A minibinder against spider prefoldin subunit 2

The starting design was a 69-residue, three-helix minibinder that laid its second helix across a helix and the adjoining strands of its target, prefoldin subunit 2 from Araneidae. All structures and outcomes here came from computation, and none was measured.

Target: MSSDNRNYSRQEVKKKFELLRQTQRQLYAEMANAEVQLSDYREVLWALKNSDPAAKCFYSQPGVLVQRTVEEIFPIVVLDKEKLENEIEKLRLRIEEKSREVEQFRATFNIQFLSEEQSQAI

Starting binder: MKAEELKRRARELLREIREKGFSAEAVTALAAIAHELDNLLKKGEEPNPKLLEQIEEILDEIEEKLNKQ

Here is the predicted structure of the unmutated complex.
Amino acid sequence: MSSDNRNYSRQEVKKKFELLRQTQRQLYAEMANAEVQLSDYREVLWALKNSDPAAKCFYSQPGVLVQRTVEEIFPIVVLDKEKLENEIEKLRLRIEEKSREVEQFRATFNIQFLSEEQSQAI
Amino acid sequence: MKAEELKRRARELLREIREKGFSAEAVTALAAIAHELDNLLKKGEEPNPKLLEQIEEILDEIEEKLNKQ
């Protein structure tokens, strides 16, 4: 027996649903940002491929921007792009899971889709 | 707030760079700036003012070069 099927007040149900939707929106925002970053990596790799191996470029480290050569950062950028691609796949799976959770919650408590009035009231 | 403005500015310049020609230095700088600021904003910490000043100077220089082309 699930303890989640307790007698929730109307306000508690609405709050839990809103929190789930907030998380869902955050995940979509993270995905959109990650896809922009992936596009950035594609641009960077094209620029690196068409540049002198000794040419100057920048690379991000925590809290600093460091200047490196094309040949020094090319393999690093390739690996970073692969890591981002893996993160995007993990985000896709998390979005799928959260979306199912939202739908299951809505169906269990027969919740209508939230109106624009609620968005404006905040 | 300053970090979000600089990130948005870097992304805007990166999007435009294909139209006006680009170098590895400019492309990598803009991408690195956007990446670093995005990471710092996710942590919710105020970025080092020295870093923000460095970033703004880099963005100003790149924008000036793009406007001359």

From the binder's first helix, Arg11 and Arg18 formed salt bridges with target Asp40 and Glu43. Its second helix ran from target Val44 and Ala47 along the strand at Cys57 to Ser60, and its third reached target Gly63. Each mutant was compared with the parent sequence, the best design up to that point.

The first edit, p.Ala31Glu, replaced a second-helix alanine that grazed target Asp40 and Val44. Predicted binding was weaker, and the mutant could not be placed with confidence. A carboxylate probably sat poorly between another acid and a hydrophobic side chain.

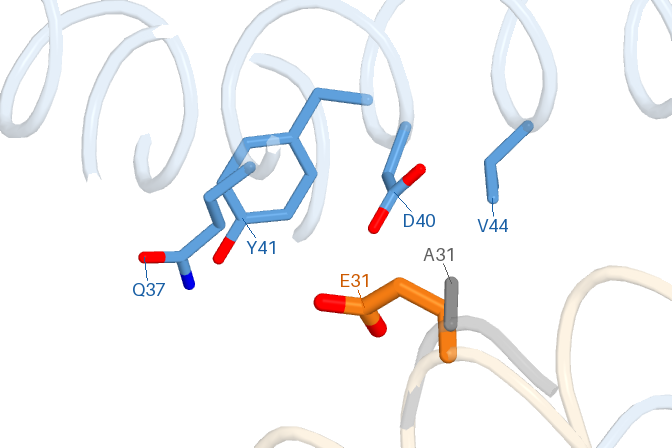
The p.Ala31Glu site with target Asp40 and Val44, showing the old side chain in gray, the new one in orange and target residues in blue. In every panel, a dashed line is a polar contact in that particular model; the description keeps to bonds found in a majority of the models.

Farther along that helix, p.Lys42Asn shortened a lysine that brushed target Asn33 and Gln37. Predicted affinity was essentially unchanged, and the edit was not kept. Asparagine still skimmed Asn33, while binder His35 lost its hydrogen bond to Gln37, suggesting that these peripheral contacts mattered little.

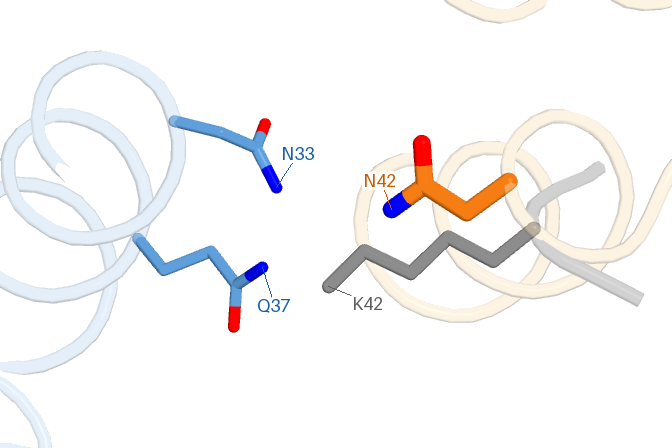
The p.Lys42Asn site with target Asn33 and Gln37.

In the third helix, p.Ile55Val trimmed a residue in slight contact with target Leu65. The modelled interface improved, and this became the parent sequence. Valine touched Leu65 just as lightly, and binder Leu14 and His35 lost contacts with target Asp40 and Gln37, respectively, so the contacts did not explain the gain.

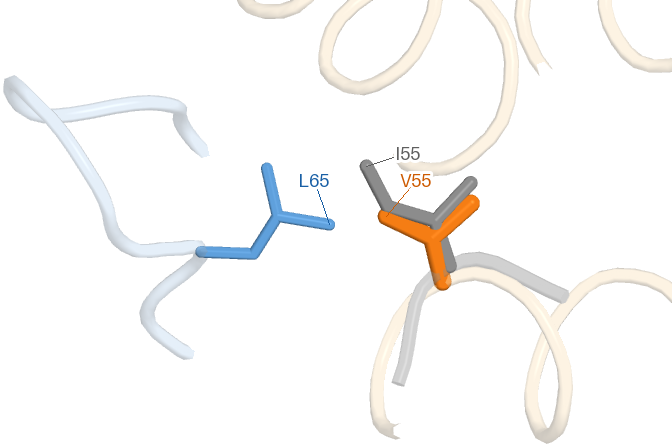
The p.Ile55Val site with target Leu65.

The next mutant combined p.Val27Leu and p.Asp38Gln in the second helix. The valine had rested on target Glu43, Val44 and Ala47, and the aspartate had hydrogen-bonded to target Asn33 and Gln37. Predicted affinity rose, and both edits were carried forward. Leucine held Glu43 and Val44, while glutamine only grazed the aspartate's partners. Binder Arg18 gained a salt bridge to target Asp40, Thr28 reached target Val44, and Glu25 exchanged target Lys56 for Cys57. Slight reseating, or less negative charge near an acidic helix, may have helped, but neither edit could be credited alone.

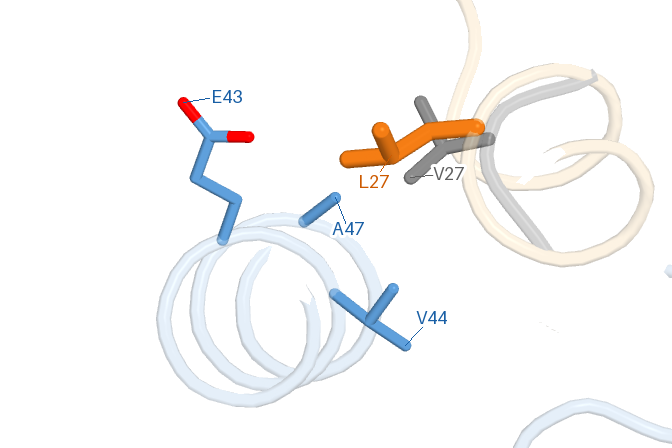
The p.Val27Leu site with target Glu43, Val44 and Ala47.

With p.Thr28Phe, an aromatic ring replaced the second-helix threonine lying against target Val44 and Cys57. Predicted binding was much weaker. The ring additionally reached target Phe58, Tyr59, Ile73 and Val77, but binder Ile58 came off target Leu65. The bulk probably wedged the partners apart elsewhere.

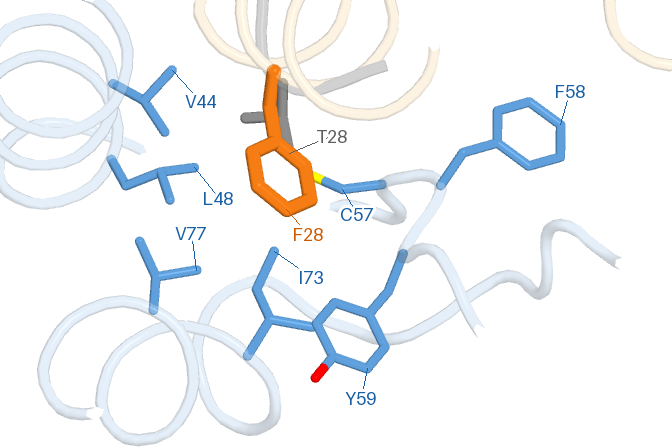
The p.Thr28Phe site with target Val44, Cys57, Phe58, Tyr59, Ile73 and Val77.

Adjacent second-helix residues changed together in p.His35Arg and p.Glu36Asn. The histidine had lain against target Gln37, Asp40 and Tyr41, hydrogen-bonding to Asp40, and the glutamate had hydrogen-bonded to target Ser60. The mutant underperformed badly in silico, with no reliable binding mode. Both polar contacts may have depended on side-chain shape and reach, though the effects could not be separated.

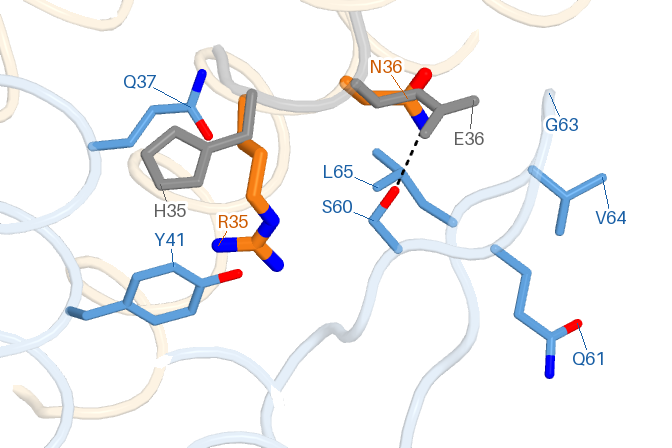
The p.His35Arg and p.Glu36Asn sites with target Gln37, Tyr41, Ser60 and Gly63.

Near the start of the second helix, p.Glu25Val replaced a glutamate resting on target Cys57. Predicted binding was stronger, and the edit joined the parent sequence. Valine kept the same contact, so a compact nonpolar group plausibly suited the cysteine better than a charge that prefers water.

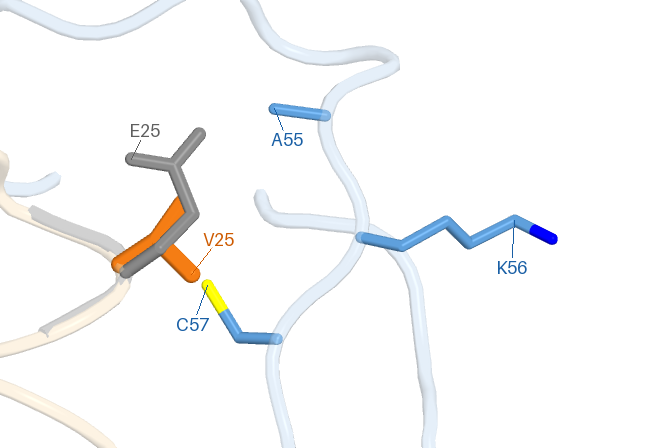
The p.Glu25Val site with target Ala55, Lys56 and Cys57.

The edit p.Leu51Tyr enlarged a third-helix leucine that covered target Gly63, Val64 and Leu65. The modelled interface deteriorated. Tyrosine retained those contacts and hydrogen-bonded to target Ser60, but binder Gln54 lost its hold on target Leu65, and His35 no longer lay against target Asp40. The ring seemed to disturb more than its new bond repaid.

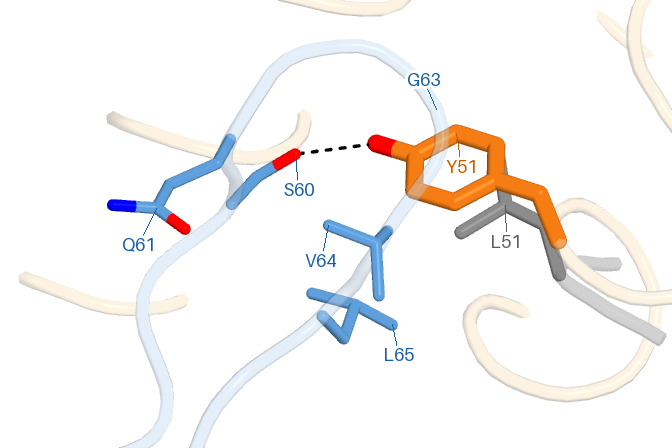
The p.Leu51Tyr site with target Ser60, Gly63, Val64 and Leu65.

Next, p.His35Asn changed the histidine alone, which in this parent lay against target Gln37, Asp40 and Tyr41 and hydrogen-bonded to the latter two. Predicted affinity fell sharply. Asparagine kept only the Gln37 contact, apparently lacking the reach and geometry with which the imidazole bridged Asp40 and Tyr41.

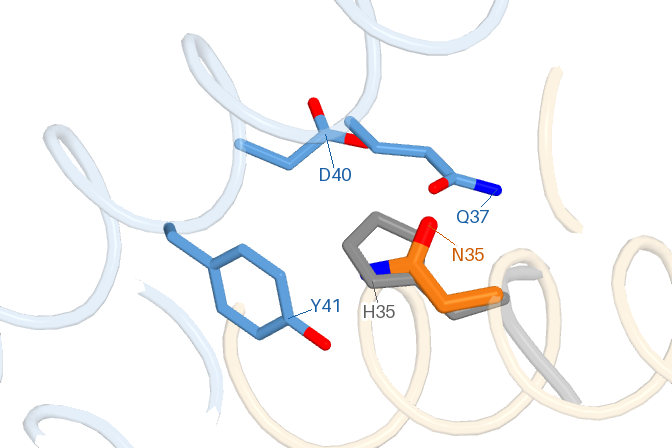
The p.His35Asn site with target Gln37, Asp40 and Tyr41.

Another mutant brought together p.Val25Trp, at the Cys57 contact, p.His35Ile, at the same histidine site, and p.Gln54Ile, at a third-helix glutamine that lay against target Leu65 and hydrogen-bonded to its backbone. Predicted binding was far weaker, and no convincing complex emerged. Isoleucine could make neither residue's side-chain hydrogen bonds, and tryptophan may have crowded its site, but the blame could not be divided.

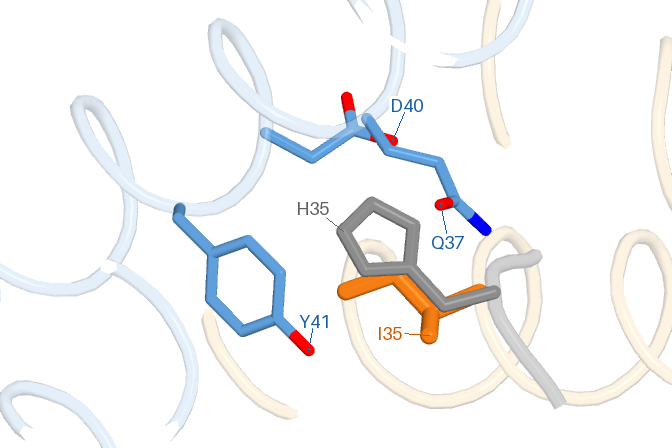
The p.His35Ile site with target Gln37, Asp40 and Tyr41.

In p.Ile58Lys, lysine replaced the third-helix isoleucine nestled against target Phe58 and Leu65. The modelled interface deteriorated severely, leaving the binder's placement uncertain. The likely cost was burying a charge against a hydrophobic patch.

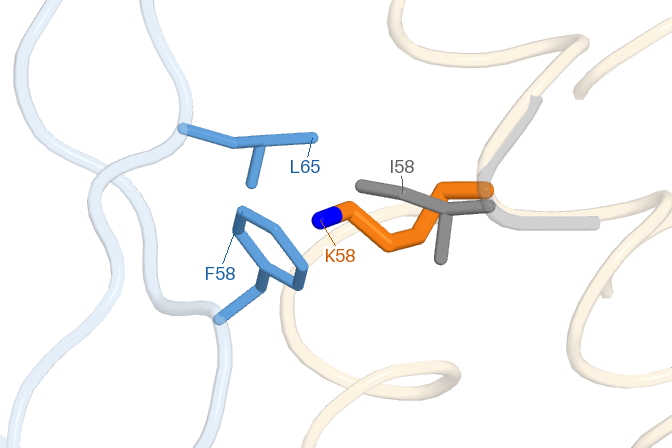
The p.Ile58Lys mutant laid onto the earlier design's pose, with target Phe58 and Leu65.

Midway along the second helix, p.Ala32Val enlarged an alanine sitting on target Tyr59. Predicted affinity dropped steeply. Valine also touched target Ser60, but binder His35 traded target Asp40 for a hydrogen bond to Gln37, and Glu36 lost its bond to the target Gly63 backbone. The branched side chain probably nudged the helix out of place.

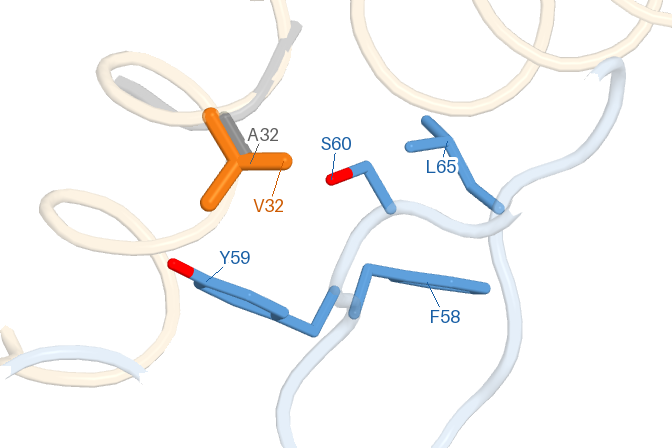
The p.Ala32Val site with target Tyr59 and Ser60.

At the same Tyr59 contact, p.Ala32His introduced a polar ring. This mutant greatly underperformed in silico. Histidine lay against target Tyr59 and Ser60 and hydrogen-bonded to the Ser60 backbone, while binder Ala31 met target Asp40. The added contacts did not explain the loss, though crowding was again plausible.

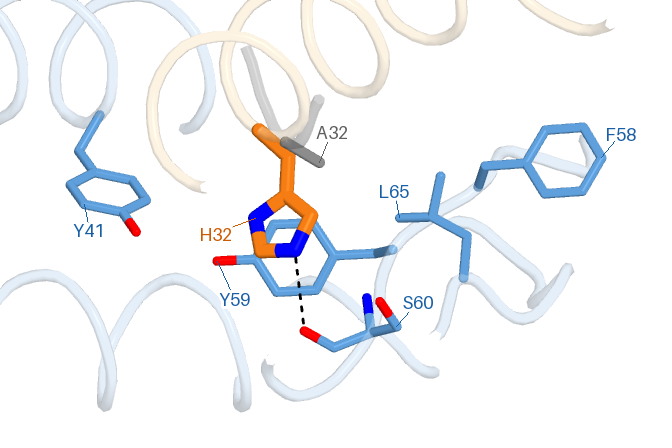
The p.Ala32His site with target Tyr59 and Ser60.

The edit p.Ala32Ser added a hydroxyl to that alanine on Tyr59. Predicted binding held about level, and alanine was retained. Serine kept Tyr59 and made the same Ser60 backbone bond as histidine. Across these variants, small size appeared to matter more than polarity.

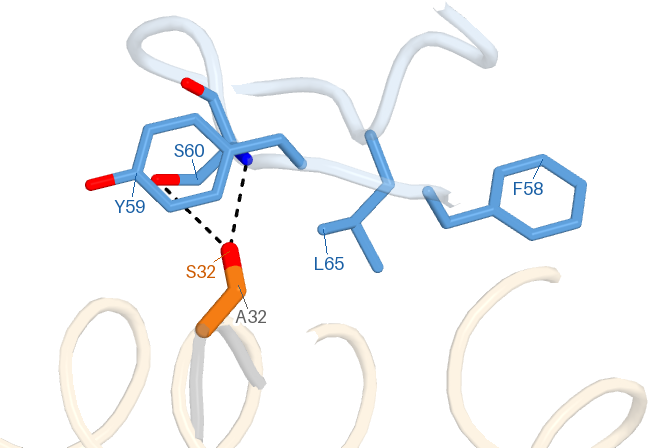
The p.Ala32Ser site with target Tyr59 and Ser60.

With p.Leu27Pro, proline replaced the second-helix leucine resting on target Glu43 and Val44. Predicted affinity fell a long way, and the model gave no trustworthy arrangement. Proline lacks a backbone amide hydrogen and probably distorted the helix while giving up leucine's packing.

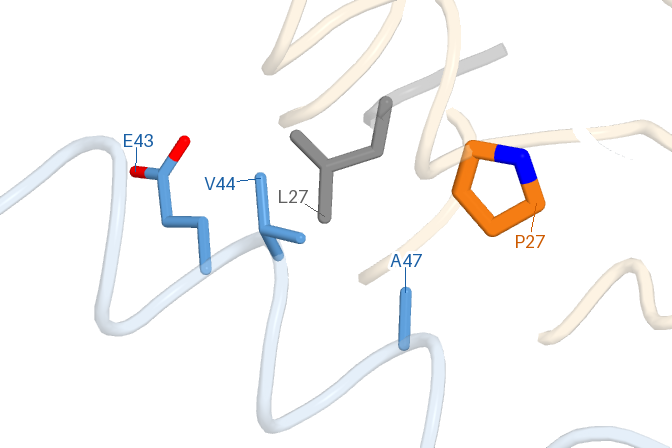
The p.Leu27Pro site with target Glu43, Val44 and Ala47.

A further mutant combined p.Phe22Gly in a loop, p.Leu40Tyr in the second helix and p.Ile58Val in the third. Only the isoleucine had steady contacts, with target Phe58 and Leu65. The mutant outperformed in silico and became the parent sequence. Valine preserved those contacts, tyrosine brushed target Gly63, and glycine made no lasting contact. Binder Thr28 gained target Leu48, Ala29 gained target Phe58, and Asn48 hydrogen-bonded to the target Gly63 backbone. The binder seemed to settle more closely, though no single edit could claim the gain.

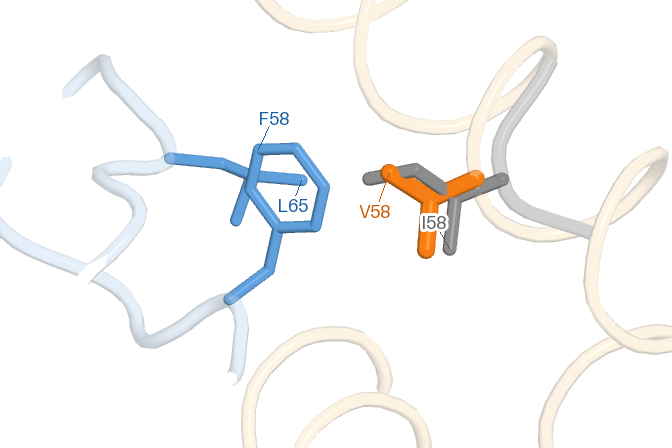
The p.Ile58Val site with target Phe58 and Leu65.

On this new background, p.Leu51Tyr again replaced the leucine over target Gly63, Val64 and Leu65. Predicted binding was weaker, and leucine stayed. Tyrosine once more hydrogen-bonded to target Ser60, but binder His35 lost its bonds to target Asp40 and Tyr41. In both backgrounds, the larger ring seemed to unsettle the histidine.

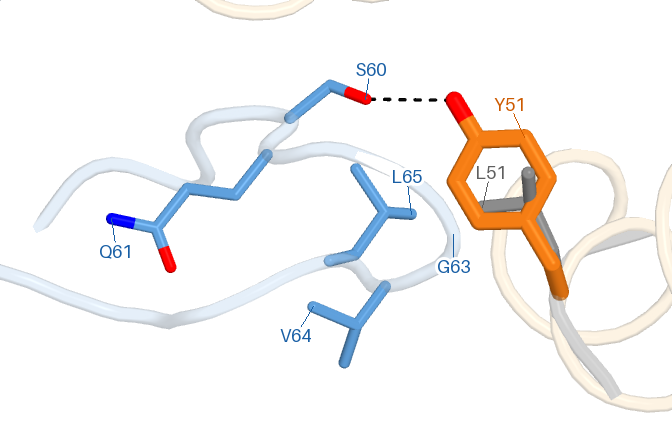
The p.Leu51Tyr site in the updated parent sequence, with target Ser60, Gly63, Val64 and Leu65.

The best design carried p.Phe22Gly, p.Glu25Val, p.Val27Leu, p.Asp38Gln, p.Leu40Tyr, p.Ile55Val and p.Ile58Val. Its interface was confidently modelled, and its predicted binding was far stronger than that of the starting design.

Final binder: MKAEELKRRARELLREIREKGGSAVALTALAAIAHELQNYLKKGEEPNPKLLEQVEEVLDEIEEKLNKQ

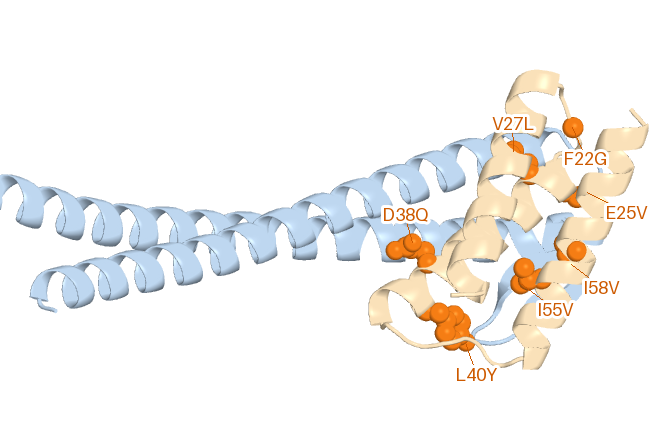
The final complex, with the target in pale blue, the binder in pale orange and side chains that differ from the start as orange spheres.

For this target, the predictions favored a closely seated second helix. On the binder, that meant valine at 25 against target Cys57, an aliphatic residue at 27 against Val44, a compact threonine at 28, and alanine or serine at 32 against Tyr59. Histidine at 35 bridged target Asp40 and Tyr41, and every mutant replacing it was predicted to bind far more weakly. Binder Leu51 and Val58 supplied aliphatic cover for the target's Leu65 region. Binder Arg11 and Arg18 paired with the acidic helix, while Glu36, Asn48 and Gln54 bonded to target backbone, although none of these was tested alone. The predictions disfavored bulk at binder positions 28, 32 and 51, even when it added contacts, as well as an acid at 31, lysine at 58 and proline at 27.